An arginine stands on a helix of the thiol reductase thioredoxin from Paenibacillus, offering a charged tip and a long aliphatic stem beside a patch of methionine, leucine and valine. A helical minibinder of 76 residues lies across this site. The structures and changes in binding described here all come from computation, and none has been measured at the bench.

Target sequence: MQELTEQQALELASQSGEAAAIYIYTPLCGTCRMGRRMLETALPLLPDHMTYALNINFAPRFVQAYEITSVPCLIVFEAWRVKSPRMLYRMESVQRILEHIRSVIV

Starting binder sequence: NLTSLLKKFFKQVKKKGDKKAVEKFEKKFFKKYGKSGDFEKTFKKALEEAKEEGYSEDTLFDLQNMLELVLFILSQ

A model of the two together, with the target as the first chain:
């Protein structure tokens, strides 16, 4: 799963054309570590090059722009960026994560 | 091992679709872990064996997540 800089995350979030998902985390977070393992388990069932990671410690502008309230957060963007992005804060299951990301693919 | 087999399954789902991947996975899985007709029961037995063999908690967590995902695919 590719790590983004803040600038790359801001560009990805604002560009239309392709759906995207960003996993927002911090390294010293137990629930983030577990949620990351769940997300990585689902990756083979998702299109290549659509799911990314962002370390919140280096992303204060992204946090402010998208009003991220906690970590982990899985934020998804539809292809044309017409609808507001949607956040998932509770990584309850691999199925829930997969459904959240797939909601912006089709 | 079990992790390797599951990773191949998910790659096959992505590459060739659910139905063909399921057929290949079931054949390989039952060849290696027994001929039980109940996939979930057979998988859980394999997980218990992995736990007894001293697999790490992270590996067991990943295997349980893979099981959940496989069961979701098979239910569709």
């Amino acid at each position: 799963m590719q790590e983004l800089t803040e600038q790359q995350a801001l560009e990805l979030a604002s560009q239309s054309g392709e759906a995207a998902a960003i996993y927002i985390y911090t390294p010293l977070c137990g629930t983030c570590r577990m949620g990351r393992r769940m997300l990585e388990t689902a990756l083979p069932l998702l299109p290549d090059h659509m799911t990314y990671a962002l370390n919140i410690n280096f992303a204060p502008r992204f946090v402010q722009a998208y009003e991220i309230t906690s970590v982990p957060c899985l934020i998804v963007f539809e292809a044309w960026r017409v609808k507001s992005p949607r956040m998932l804060y509770r990584m309850e299951s691999v199925q829930r994560i997969l459904e959240h990301i797939r909601s912006v693919i089709v | 091992n079990l992790t390797s087999l599951l990773k191949k399954f998910f790659k096959q789902v992505k590459k060739k679709g659910d139905k063909k991947a399921v057929e290949k996975f079931e054949k390989k899985f039952f060849k290696k872990y027994g001929k039980s007709g109940d996939f979930e029961k057979t998988f859980k037995k394999a997980l218990e064996e992995a736990k007894e063999e001293g697999y790490s908690e992270d590996t067991l967590f990943d295997l349980q997540n893979m099981l959940e995902l496989v069961l979701f695919i098979l239910s569709q």

The arginine is R37. At the start, the binder's fourth helix meets it with D58, F61 and D62, while the first helix lies by the target's P44 and L45. Each candidate is compared with the working design, the best sequence up to that point.

The first candidate carries E68Q/F72Y in the fourth helix, where E68 rests against the target's S93 and F72 against its Q95 and L98. Predicted affinity is about the same, and the starting sequence stays. Q68 hydrogen bonds to the backbone of target V94 and Y72 keeps the old ring's partners. The new bond may only repay the cost of displacing water.

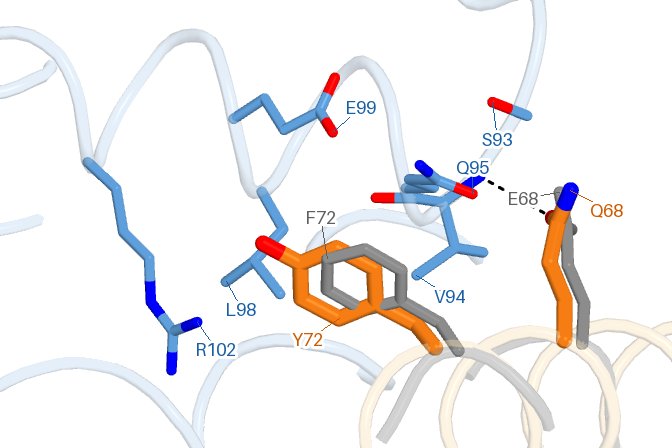
E68Q/F72Y near target S93, V94, Q95 and L98, with old side chains in gray, new ones in orange and target residues in blue. Here and below, any dashes link polar atoms that lie close in one sampled model; a bond that most other predictions lack is treated as absent in the text.

In the first helix, K14P replaces a lysine that forms a salt bridge with target D48 and a hydrogen bond to the backbone of target L46. Predicted affinity rises, and this becomes the working design. The proline only grazes target R37, but the pose shifts: binder F10 and V13 give up their contacts, while F9 settles on the target's P44 and L45, and binder L5 also reaches L45. Proline tends to disturb helices, so the gain probably comes from this reseating.

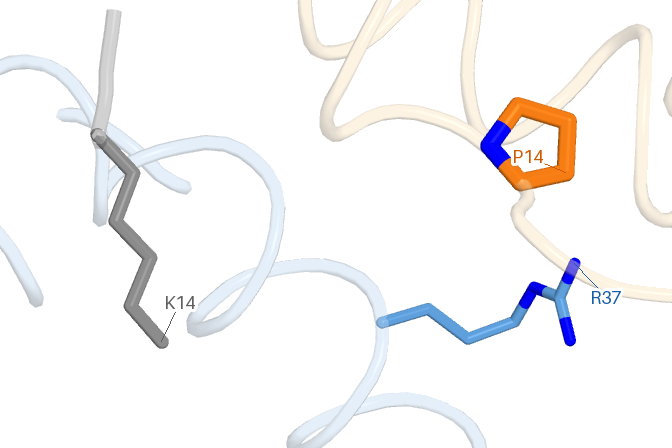
K14P near target R37, with the old binder laid onto the new pose.

Q12V alters a first-helix glutamine lying against target P44. Predicted affinity holds level, and Q12 stays. Valine touches the same proline, apparently serving about as well in this setting.

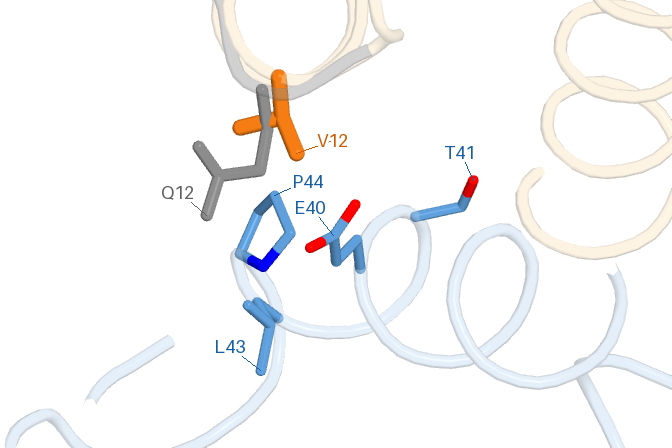
Q12V beside target E40, T41, L43 and P44.

Near the end of the fourth helix, I73E puts an acid in place of an isoleucine that contacts target L45. The result is a rise in predicted affinity, and the substitution is kept. Glutamate still meets L45 and adds a salt bridge to target R102. It seems suited to the border of the nonpolar patch, where its stem can pack while its tip pairs with a charge.

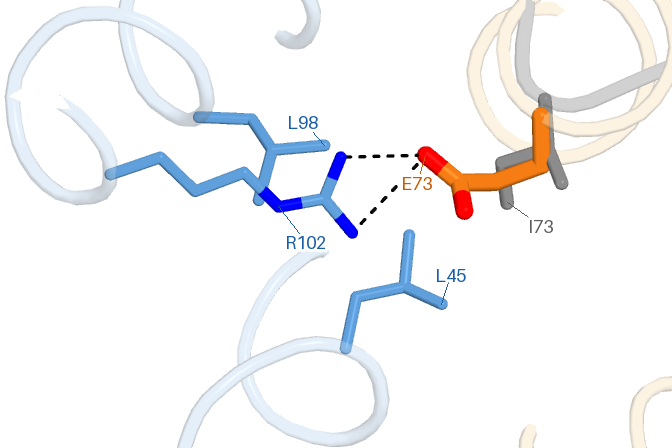
I73E with target L45, L98 and R102.

F9Y adds a hydroxyl to the first-helix ring that sits on the target's P44 and L45. Predicted affinity falls sharply, so F9 remains. Tyrosine keeps those neighbors and also touches target T41, and the contacts alone do not explain the loss. One possibility is that the hydroxyl is buried without a good partner.

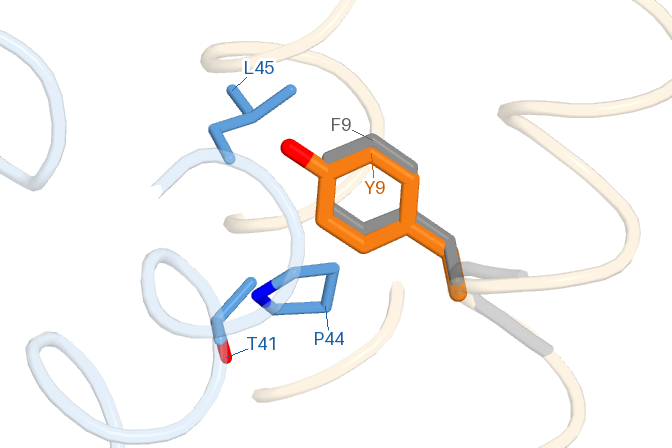
F9Y against target T41, P44 and L45.

K8F/V13H changes the same helix. K8 leans on target P44 and hydrogen bonds to its backbone, while V13 scarcely reaches target T41. Predicted affinity falls, and the pair is dropped. F8 contacts P44 without the hydrogen bond, and H13 presses on T41. Either the lost bond or the larger, more polar histidine could be responsible.

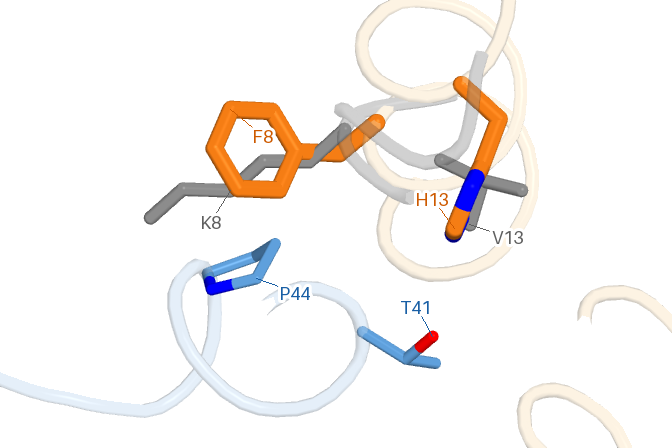
K8F/V13H with target T41 and P44.

K16M/E68D involves both contacting helices. K16 holds its positive charge close to that of target R37, and E68 just brushes target V94. Predicted affinity rises steeply, and both substitutions enter the working design. M16 lies along the target's R37, E40 and T41, with a backbone hydrogen bond to R37, and binder Q12 gains contact with target L43. D68 only skims target V94 and Q95. Trading charge repulsion for packing at position 16 is the likelier cause, although neither substitution is tested alone.

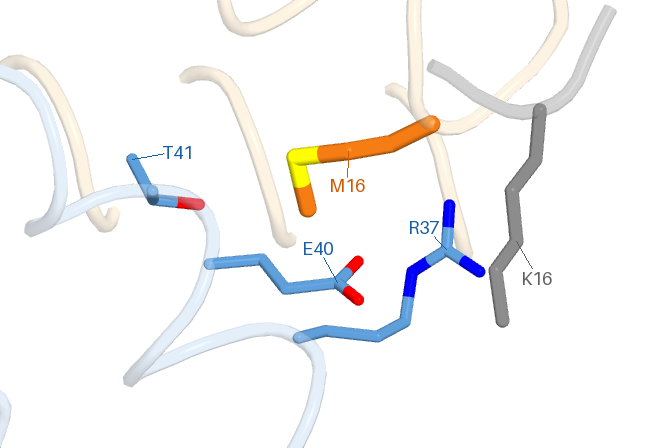
K16M beside target R37, E40 and T41.

D58Q removes the charge from a fourth-helix aspartate that forms salt bridges with the target's R33 and R37. Little changes in predicted affinity, and D58 is retained. Glutamine loses the bridges but still rests on R37, which suggests that these ion pairs contribute little net energy, perhaps because water competes for them.

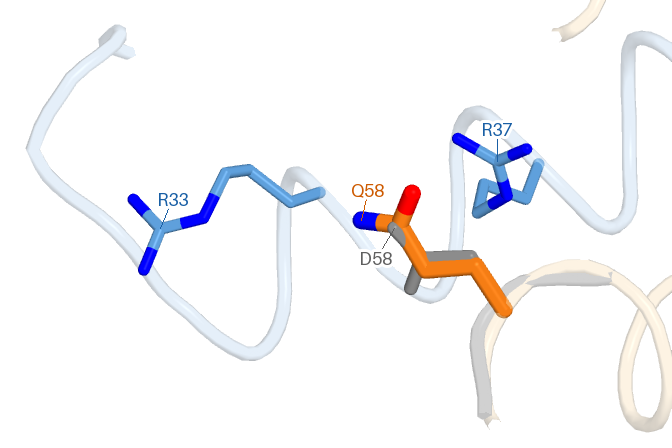
D58Q with target R33 and R37.

F72Y, now on its own, modifies a ring lying across the target's Q95, L98 and E99. Predicted affinity is essentially unchanged, and F72 stays. Tyrosine preserves the packing and hydrogen bonds to E99, a bond that is probably worth no more than those it replaces with solvent.

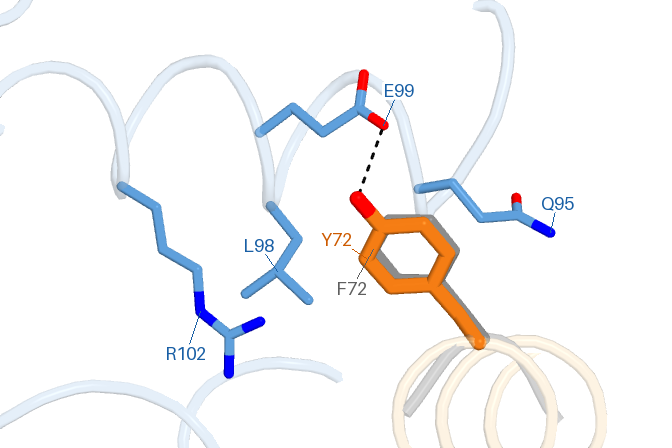
F72Y among target Q95, L98, E99 and R102.

K8F is also tried singly, at a lysine that by now makes only glancing contact with target P44. There is a large fall in predicted affinity, and K8 is kept. The ring settles against P44, while binder Q12 loses touch with target L43. A bulky nonpolar group here may disturb the seating of the first helix, which could also account for the earlier loss with K8F/V13H.

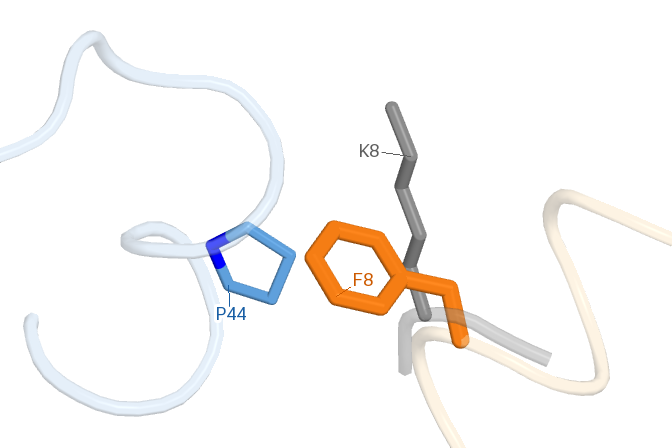
K8F next to target P44.

L69F enlarges a fourth-helix leucine nestled among the target's T41, A42, L45, V94 and L98. Predicted affinity falls, and the candidate is set aside. Phenylalanine keeps these partners and reaches target M38, but its neighbors rearrange: binder N65 moves from V94 to M38, D68 comes against V94, and F72 loses target E99. The ring seems too large to fit without displacing its surroundings.

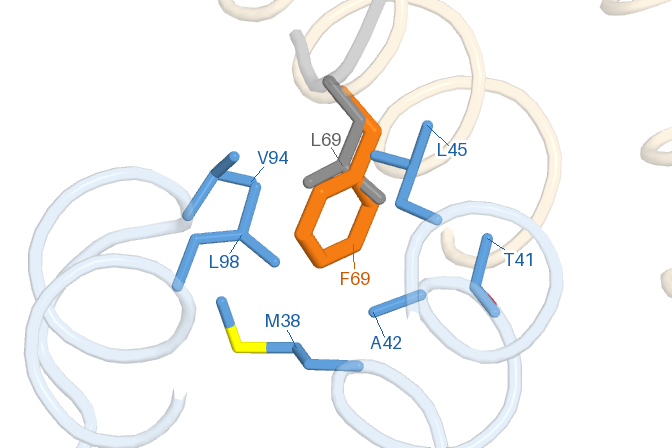
L69F amid target M38, T41, A42, L45, V94 and L98.

D68L places a nonpolar side chain where aspartate hardly touches the target's V94 and Q95. Predicted affinity stays about where it was, and D68 remains. Leucine does make firmer contact with V94, but the position appears too peripheral for that to matter much.

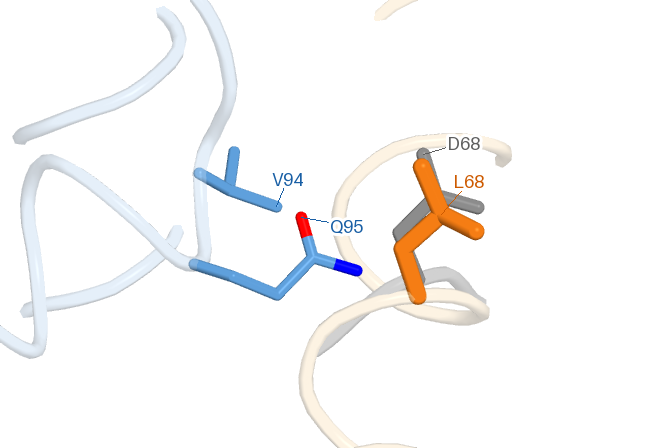
D68L near target V94 and Q95.

In the binder's third helix, K41S shortens a lysine with no lasting contact to the target. The candidate leaves predicted affinity level and is not adopted. Serine has no steady partner either, as expected for a position away from the interface.

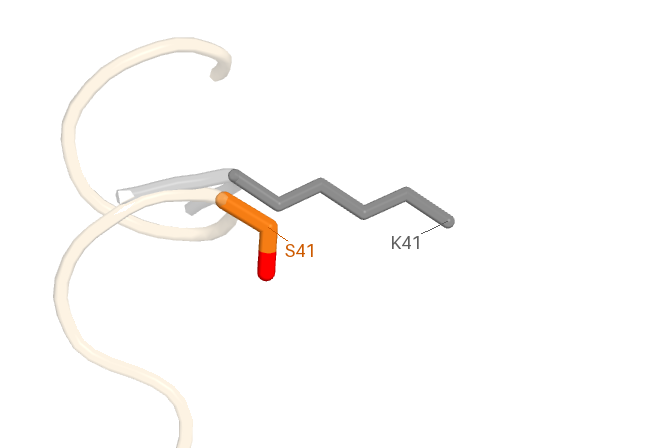
K41S, with no target residue near enough to be drawn.

L69M offers a flexible, unbranched chain in place of the leucine that meets target T41, A42, L45, V94 and L98. Predicted affinity falls, leaving L69 in place. Methionine holds the other contacts but misses L98. Taken with L69F, this suggests that the hollow selects for leucine's shape as well as its nonpolar character.

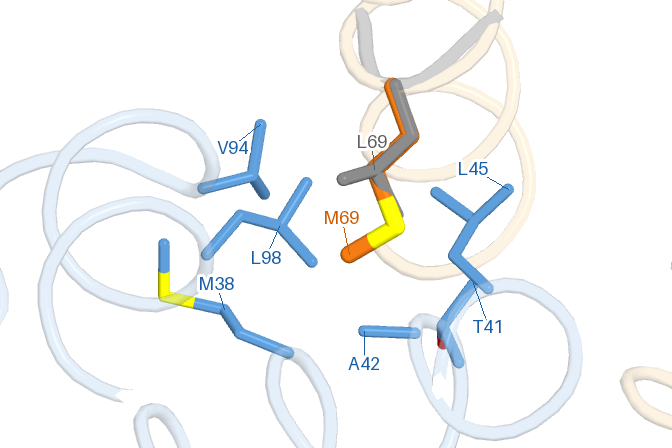
L69M amid target M38, T41, A42, L45, V94 and L98.

D62T exchanges a fourth-helix aspartate that forms a salt bridge with target R37. A fall in predicted affinity follows, and D62 stays. Threonine makes a hydrogen bond in place of the bridge, while binder F9 loses target T41 and binder Q12 loses packing against target E40 and L43. Unlike the charge at position 58, this one may help hold the whole binder in register.

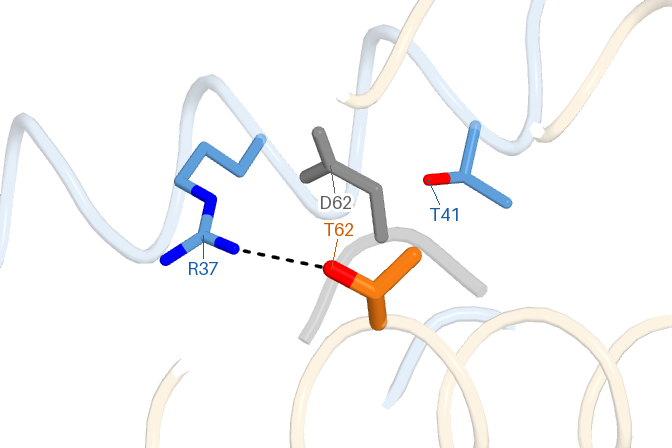
D62T with target R37 and T41.

Q12V/N65L makes two amides nonpolar. Q12 now hydrogen bonds to the backbone of target E40 and lies against E40, L43 and P44, while N65, in the fourth helix, touches target T41 and V94. Predicted affinity falls a long way, and neither substitution is kept. V12 retains only P44. L65 adds target M38, which binder F61 loses, and D58 gains a backbone hydrogen bond to target R37. The earlier tolerance of Q12V casts suspicion on N65L, but Q12 has more contacts to lose now, so either may contribute.

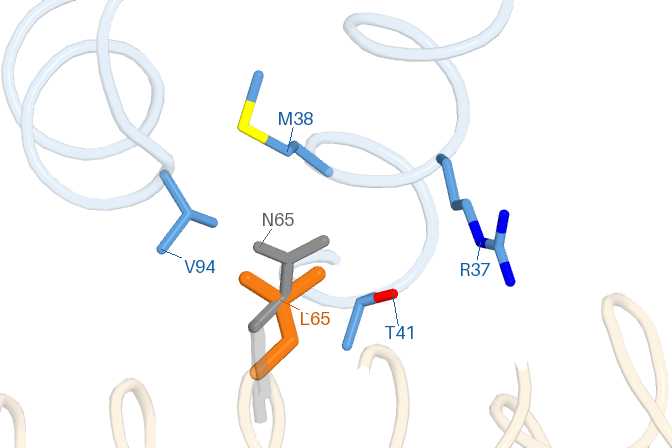
N65L among target R37, M38, T41 and V94.

F72W widens the ring that covers the target's Q95, L98 and E99. Predicted affinity hardly moves, and the working design stands. Tryptophan keeps Q95 and E99 but lets go of L98. With tyrosine also tolerated, this surface seems open enough to accept different aromatic rings.

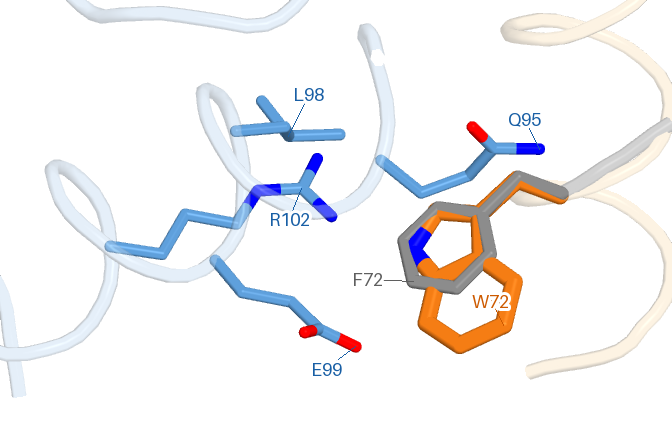
F72W with target Q95, L98, E99 and R102.

The best design of the series carries K14P/K16M/E68D/I73E. Its interface is modelled with confidence, and its predicted affinity is far above that of the start.

Final binder sequence: NLTSLLKKFFKQVPKMGDKKAVEKFEKKFFKKYGKSGDFEKTFKKALEEAKEEGYSEDTLFDLQNMLDLVLFELSQ

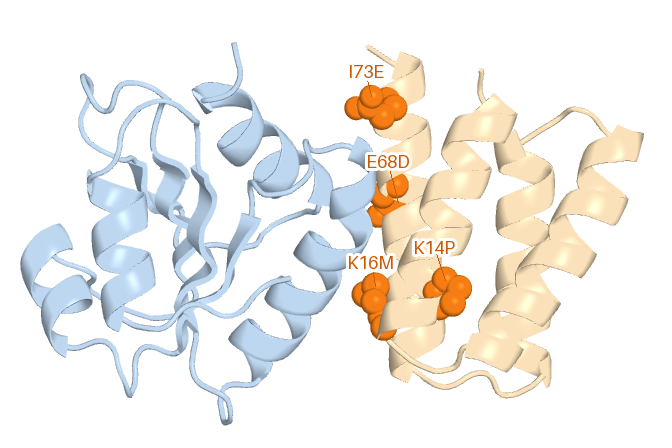
The whole final complex, with the target in pale blue, the binder in pale orange and side chains that differ from the start as orange spheres.

The predictions favor a binder that covers this target's nonpolar patch with closely fitted side chains and meets the flanking arginines with acids. On the fourth helix, that means leucine at 69 in the hollow between target T41, L45 and V94, aspartate at 62 for R37, and glutamate at 73 for R102. Binder F61 and N65 fill out this face, though neither is varied alone. On the first helix, in the pose that comes with proline at 14, they favor phenylalanine at 9 over target P44 and L45, and probably methionine at 16 along R37, with Q12 reaching the backbone of target E40. Position 72 accepts each aromatic ring tried, and binder positions 41, 58 and 68 tolerate the changes made there. The predictions argue against a hydroxyl on ring 9, phenylalanine at 8, a bulkier or unbranched residue at 69, loss of the acid at 62, nonpolar residues at 12 and 65 together and, by inference, a positive charge beside the target's R37.